# Mutating a helical minibinder against a Pseudomonas lipoprotein

The target, a lipoprotein from Pseudomonas: MKTRFSLSSSFLILLSLTGCAENMDAAKHDQPGESALYGSWHVAGVAVSDSGVQALGDDDPSFMGRRLSFSHDQLAWKASTDSTEDVCKGPVFHKLPAMSGAELEPQLHKLGIEKAVRYSVECKSGSWGPFDKETPAFFLAQDGSLALSWYDGGLLKLVRD

The starting design, an 82-residue minibinder: GRISPARQLAILLAQREIIRALPPTDSSDRIRDNLLKLRAKLRRPASVEAAEEIRAALERYRPFFGPRESVEAERLAAAMRA

The two are predicted to dock like this:
Amino acid sequence: MKTRFSLSSSFLILLSLTGCAENMDAAKHDQPGESALYGSWHVAGVAVSDSGVQALGDDDPSFMGRRLSFSHDQLAWKASTDSTEDVCKGPVFHKLPAMSGAELEPQLHKLGIEKAVRYSVECKSGSWGPFDKETPAFFLAQDGSLALSWYDGGLLKLVRD
Amino acid sequence: GRISPARQLAILLAQREIIRALPPTDSSDRIRDNLLKLRAKLRRPASVEAAEEIRAALERYRPFFGPRESVEAERLAAAMRA
């Protein structure tokens, strides 16, 4: 009868599973959905409302081609090493209802972005745009198209580098 | 306190012309970005405090302005005094 060796093997297997559980905990809270936001991006479109007081225009040259870097550690513009404005450290994304940011649908349509999932963002430190946790900052379409809502009611289309 | 809609509009239009006149350089991009942030504060709510914040920022940025931005900064200051 070899049942004593089976118990020893089971104990070693359980120790291996303990290591896997630690990895499961780390992945469980941070990864689904928002990992599609991570990467290097540049502005490929700007859509503004027709309010008549907007400072930016559609495809505004001050934003076209500007670069951004998004990771689980940080959201930042790549424009300058001494930029201190919007650097969001430790971003936490919140998925919002489909009606959130409905006033931006005309601008999303201008950018060719349909049926996007809306995310707000909170930063452990720093800031990211004029947003609170109930206002969408990102619009992620199923086809991978991405828009970023920004200051002065501008909606920025982002394309991967 | 709040500012009147007419004064808010005059401030937003003058500031818009300053933002549009700034060249696409790194230093001007930082000024433009900060002015865009200040516009958001004025539009919600249209307070005297937000308008004064814009005026004070324009005085700090004055050394970086060309003639066109300086004319618009004077128009904004006049709108604030009215």
């Amino acid at each position: 009868m070899k049942t004593r060796f089976s118990l020893s093997s089971s104990f070693l297997i359980l120790l291996s599973l303990t290591g896997c559980a630690e990895n499961m905990d780390a992945a469980k809270h941070d990864q689904p959905g928002e990992s599609a936001l991570y990467g290097s991006w540049h502005v490929a479109g700007v859509a503004v409302s027709d309010s008549g007081v907007q400072a930016l225009g559609d495809d505004d040259p001050s934003f076209m081609g500007r670069r951004l870097s998004f990771s689980h550690d940080q959201l930042a513009w790549k424009a300058s090493t001494d930029s201190t404005e919007d650097v969001c450290k430790g971003p936490v994304f919140h998925k919002l209802p489909a009606m959130s940011g409905a006033e931006l649908e005309p601008q999303l349509h201008k950018l060719g972005i349909e049926k996007a999932v809306r995310y707000s963002v909170e930063c452990k430190s720093g800031s990211w745009g004029p947003f609170d946790k109930e206002t969408p900052a990102f619009f992620l379409a199923q086809d991978g198209s991405l828009a970023l809502s920004w200051y002065d009611g501008g909606l920025l289309k982002l394309v991967r580098d | 306190g709040r500012i009147s809609p007419a004064r808010q509009l005059a401030i937003l239009l003058a500031q818009r012309e300053i933002i549009r006149a700034l060249p696409p350089t790194d230093s001007s991009d930082r000024i433009r970005d900060n002015l865009l942030k200040l516009r958001a504060k004025l539009r919600r709510p249209a307070s005297v405090e937000a308008a004064e914040e814009i005026r004070a920022a324009l005085e700090r940025y004055r050394p970086f302005f060309g003639p066109r931005e300086s004319v618009e900064a004077e128009r904004l200051a006049a709108a604030m005094r009215a």

The site combined a target loop around G52 to L56, which offered exposed backbone, a hydrophobic patch at L56, F63 and Y151, and a largely acidic rim of D82, E85, D86 and D152, with the basic R66 nearby. The binder's first helix lay against that loop, while its second helix reached across the patch to the charged residues. All structures and binding effects here are a model's predictions, plausible but never measured.

## R16F and L36T

Predicted affinity decreased sharply when R16F and L36T were made together in the starting design. On helix 1, R16 had hydrogen-bonded to the backbone of target G52, and on helix 2, L36 had nestled against target L56, F63 and D152. The mutant could not be placed reliably. Phenylalanine cannot donate that bond, and threonine offers less hydrophobic surface, so either could have been responsible.

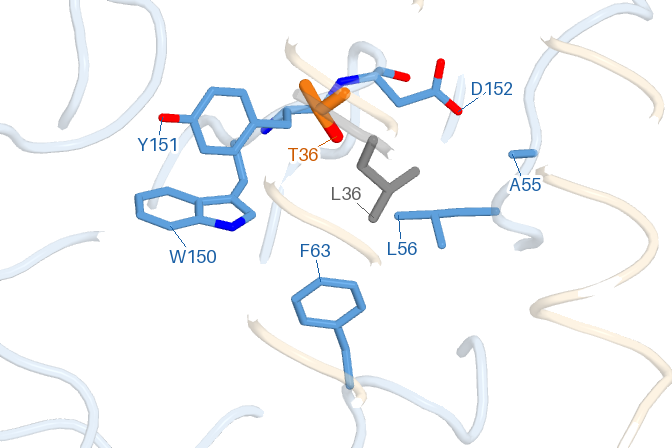
L36T overlaid on the earlier pose, with the old side chain gray, the new one orange, and target A55, L56, F63, W150, Y151 and D152 blue. Dashes in these pictures mark polar contacts in a single prediction; some don't hold up in repeat predictions, and the text doesn't count them.

## R20A

The R20A mutant scored far below the starting design. From helix 1, R20 had hydrogen-bonded to the backbone of target Q54 and A55. Alanine has neither the reach nor the donor groups, which probably explains why no convincing complex emerged.

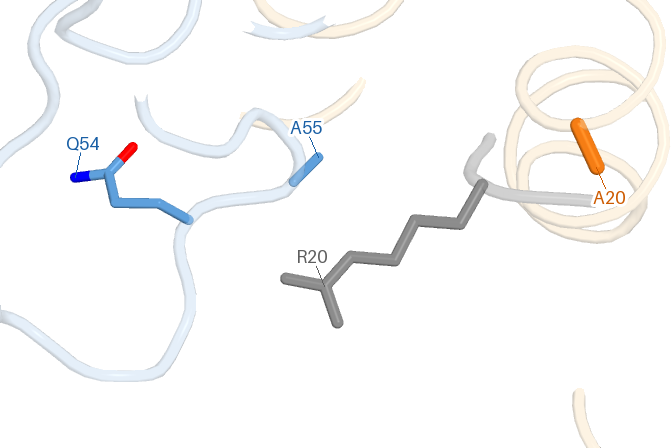
R20A overlaid on the earlier pose, beside target Q54 and A55.

## R20M and R39A

Combining R20M with R39A was computed to be strongly unfavorable. R39, on helix 2, had linked the backbone of target V53 to the carboxylate of target D152. Alanine can do neither job, and methionine keeps much of R20's length without its hydrogen bond donors. The binder's placement became uncertain, and the two effects could not be separated.

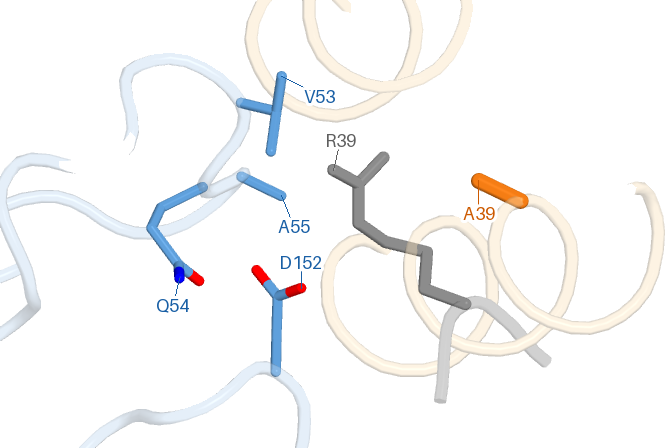
R39A superposed on the earlier pose, with target V53, Q54, A55 and D152.

## D33N

By the model, D33N made the design less likely to bind. The aspartate on helix 2 had formed a salt bridge with target R66. Asparagine instead hydrogen-bonded to target E85, and binder K37 gained a bond to the backbone of target T84. These new bonds apparently did not repay the lost charge pair.

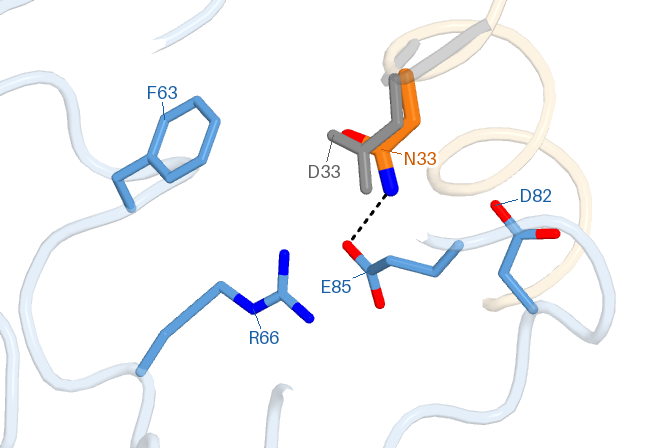
D33N among target F63, R66, D82 and E85.

## I19V

I19V brought a large decrease in predicted affinity. The isoleucine on helix 1 had rested against target A55, and with valine the model found no dependable pose. A snug fit may have mattered here, though so modest a contact hardly explains the cost of one methylene group.

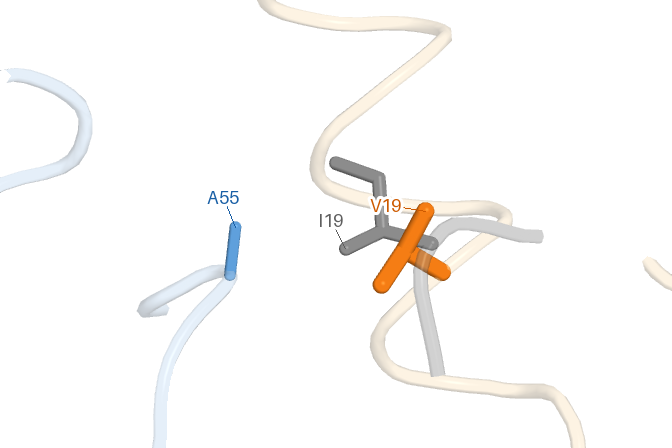
I19V next to target A55.

## D33T and K37E

With D33T and K37E, the mutant scored far below the starting design, still the running best. These helix 2 residues had matched opposite charges, D33 with target R66 and K37 with target D86. Threonine removed a charge, while glutamate would face the acidic target E85 and D86. Poorer electrostatic matching plausibly left the docking unresolved.

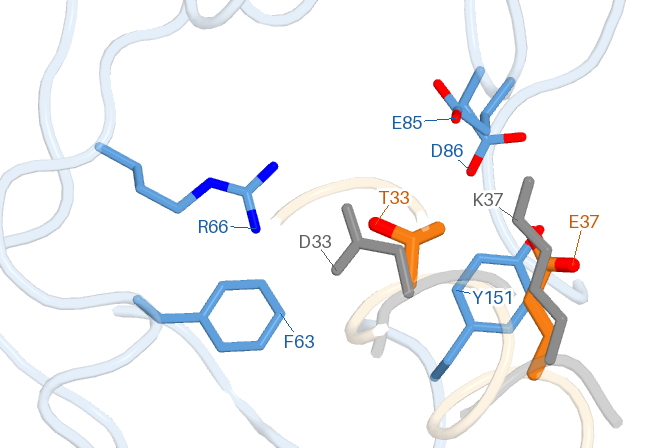
K37E and D33T overlaid on the earlier pose, with target F63, R66, E85, D86 and Y151.

## K37R

Predicted affinity increased with K37R, which became the running best. Like lysine, arginine lay against target E85 and Y151 and paired with target D86. Elsewhere, binder R44 gained a hydrogen bond to the backbone of target P130. The broad guanidinium group may have suited this acidic, aromatic corner, although its partners were unchanged.

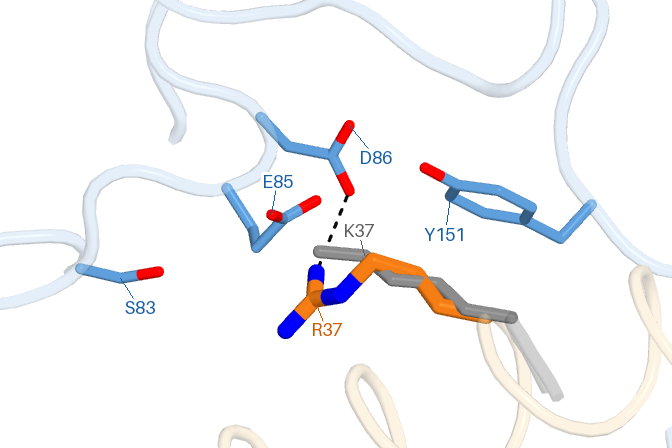
K37R with target S83, E85, D86 and Y151.

## M80L

M80L scored about level with the running best and was not kept. Neither side chain at this helix 4 position made lasting contact with the target. A salt bridge appeared between binder D29 and target R66, with no evident net benefit.

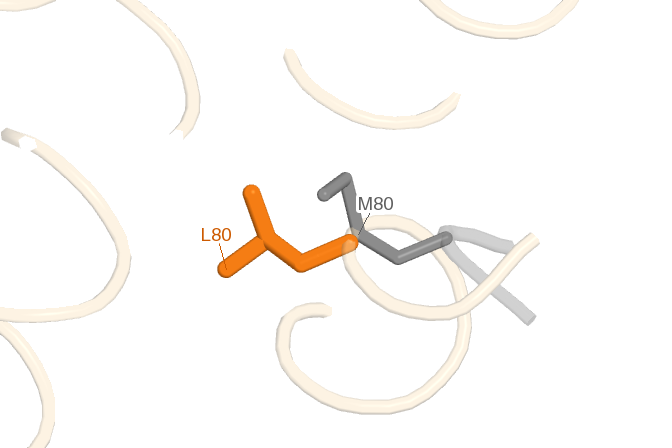
M80L, with no target residue near enough to draw.

## P24I

The mutation P24I was computed to be highly unfavorable. The proline sat in the loop between helices 1 and 2 without steadily touching the target, and the mutant had no trustworthy pose. Replacing proline can loosen a loop, but the contacts did not explain this result.

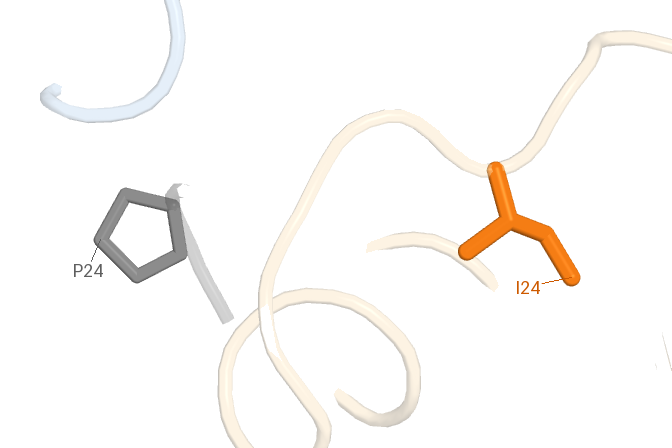
P24I overlaid on the earlier pose, with no target residue near enough to draw.

## P24I, A40T and A77E

Together, P24I, A40T and A77E left the design much less likely to bind, by the model. Only A40, on helix 2, had leaned on the target, at Y151, while A77 on helix 4 had no steady partner. The complex was again poorly defined. Since P24I alone had done similar damage, this said little about its companions.

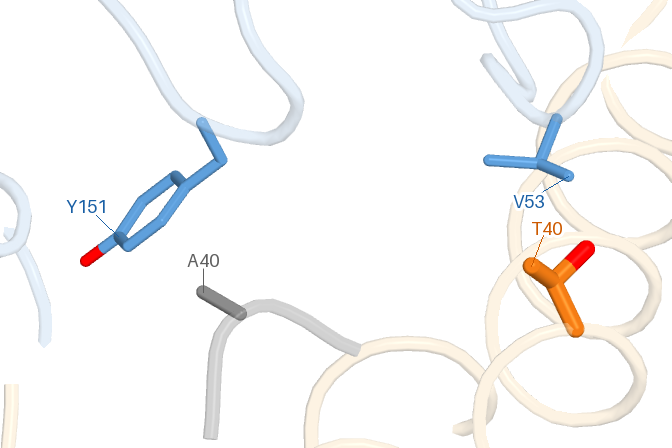
A40T superposed on the earlier pose, near target V53 and Y151.

## L12I, R39Q and R43K

Predicted affinity decreased steeply with L12I, R39Q and R43K. L12 on helix 1 had only grazed target V53, whereas R39 and R43 on helix 2 had both formed salt bridges with target D152. Glutamine is uncharged and lysine has fewer ways to hydrogen-bond, so poorer pairing with that aspartate is a reasonable guess, though no reliable pose was available to check it.

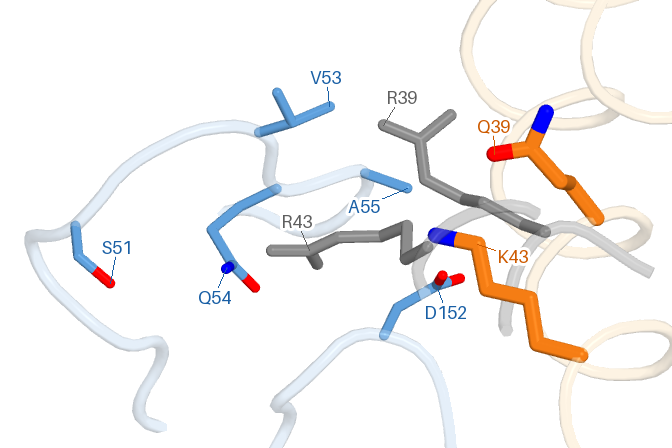
R39Q and R43K with target S51, V53, Q54, A55 and D152.

## P24I, P45E and S70A

The mutant carrying P24I, P45E and S70A scored above the running best and replaced it. I24 now packed against target P61 and S62, while E45 in a loop and A70 on helix 4 had no stable target partners. Binder D29 paired with target R66 and binder R43 settled against target V53, although binder R37 lost its bridge to target D86 and binder R44 its bond to target P130.

The same isoleucine had been very unfavorable alone in the predictions, so context evidently mattered. Perhaps P45E or S70A let the helices adjust to accommodate it, but neither was tried separately.

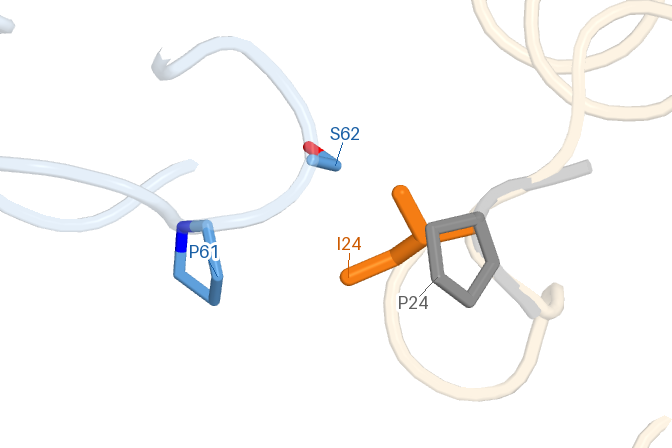
P24I beside target P61 and S62.

## N34H, R37K and E45R

Predicted affinity was essentially unchanged by N34H, R37K and E45R, and none was carried forward. On helix 2, histidine lost N34's faint contact with target E85, and lysine bridged to target E85 and D86 where R37 had bridged only to the former. Binder position 45 still had no steady partner, and binder D29 lost its pairing with target R66. Gains and losses may have cancelled.

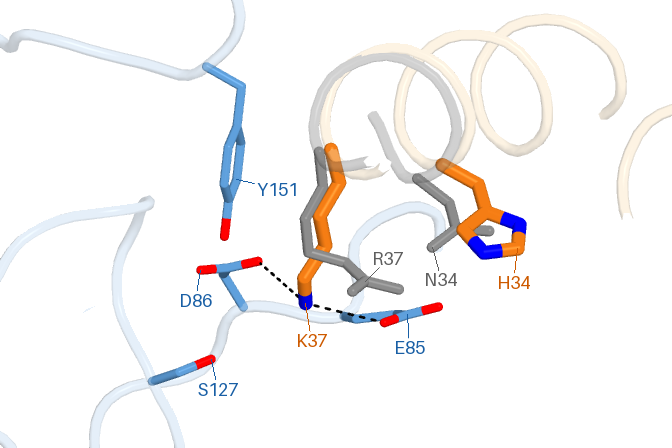
R37K and N34H with target E85, D86, S127 and Y151.

## R37A and R39L

R37A with R39L scored far below the running best. R37 had paired with target E85 and R39 with target D152, and without them the model could not settle on a complex. Nonpolar replacements would presumably leave those carboxylates uncompensated and forfeit the bond to the backbone of target V53.

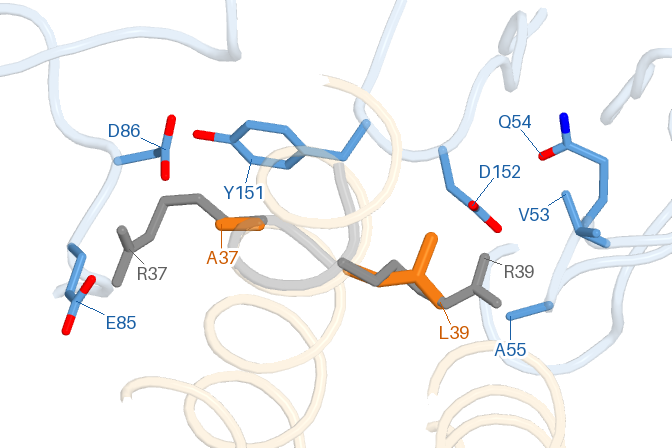
R39L and R37A overlaid on the earlier pose, with target V53, Q54, A55, E85, D86, Y151 and D152.

## D29E and R39E

The model judged binding far less likely after D29E and R39E. The first lengthened a helix 2 side chain that had paired with target R66, keeping its charge. The second reversed the charge facing target D152. Repulsion there seemed the likelier cause of the uncertain docking, though neither mutation was isolated.

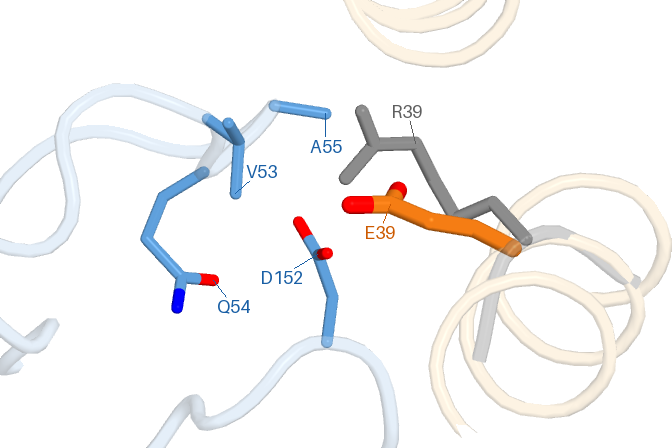
R39E superposed on the earlier pose, with target V53, Q54, A55 and D152.

## A79V

A79V was computed to be favorable and joined the running best. Neither alanine nor valine at this helix 4 position engaged the target steadily, so the contacts offered no explanation. An effect on the binder's own packing was conceivable.

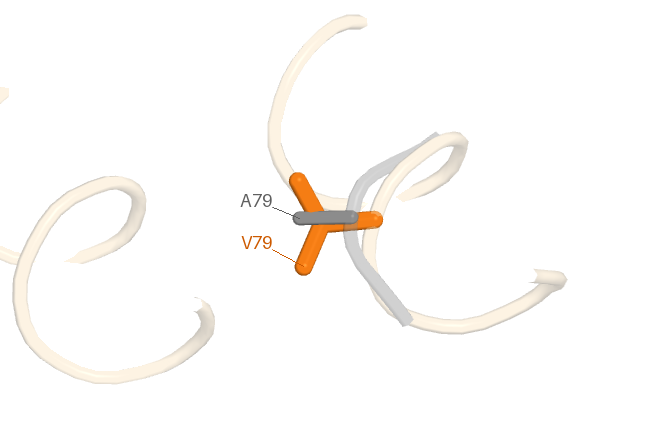
A79V, with no target residue near enough to draw.

## L9V and A40T

Predicted affinity increased with L9V and A40T, and both were kept. On helix 1, V9 merely brushed target V53, as leucine had. A40 by then had no steady contact, but threonine hydrogen-bonded to the backbone of target D152. Binder R43 also gained a bond to that backbone, and binder L12 closed onto target V53. The added hydroxyl was an appealing explanation, although L9V may have contributed.

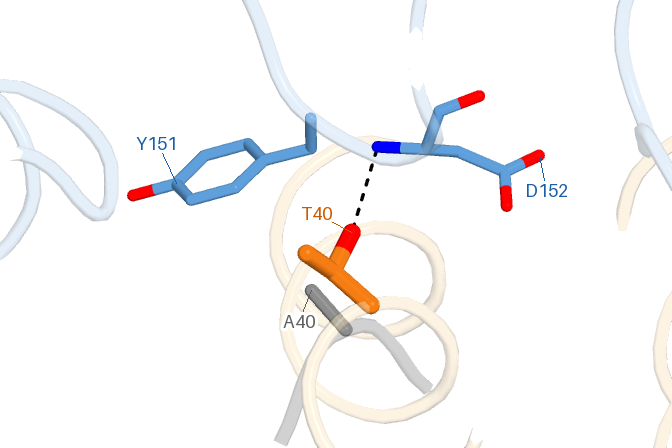
A40T beside target Y151 and D152.

## The final design

That mutant was the overall best, carrying L9V, P24I, K37R, A40T, P45E, S70A and A79V. It scored far above the starting design, and its interface was predicted with confidence.

Its sequence: GRISPARQVAILLAQREIIRALPITDSSDRIRDNLLRLRTKLRREASVEAAEEIRAALERYRPFFGPREAVEAERLAAVMRA

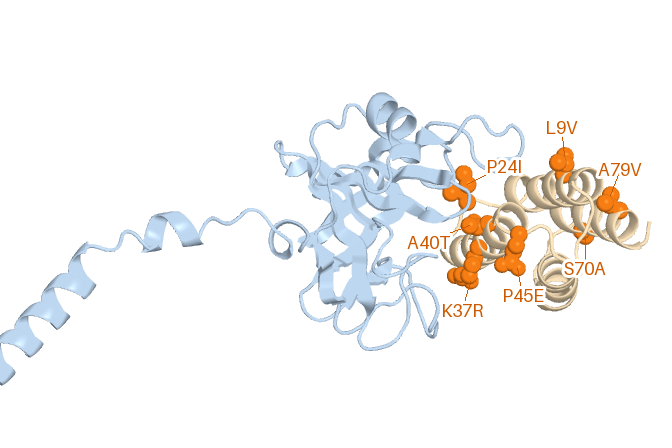
The final complex, with the target pale blue, the binder pale orange, and side chains that differ from the start as orange spheres.

## What this target wants from a binder

The predictions favored arginines at binder positions 16, 20 and 39, donating hydrogen bonds to the target backbone from G52 to A55. They also favored matched charges along helix 2: R39 and R43 against target D152, arginine or lysine at 37 against target E85 and D86, and aspartate at 33, supported by D29, against target R66. Arginine scored above lysine at 37 in the only isolated comparison.

Hydrophobic packing completed the modelled interface, with binder L36 on target L56, F63 and Y151, binder I19 on target A55, and binder L12 and L13 on target V53. Isoleucine at binder position 24 and threonine at 40 added contacts, but were favored only in particular combinations. Positions without target contacts, such as binder 79, could matter too.

The predictions argued most directly against truncating R20, shortening I19 or neutralizing D33 in the binder. Every mutant that replaced binder R39 also scored far lower, always alongside other mutations, as did those placing glutamate at 37 or 39, opposite the target's acidic rim.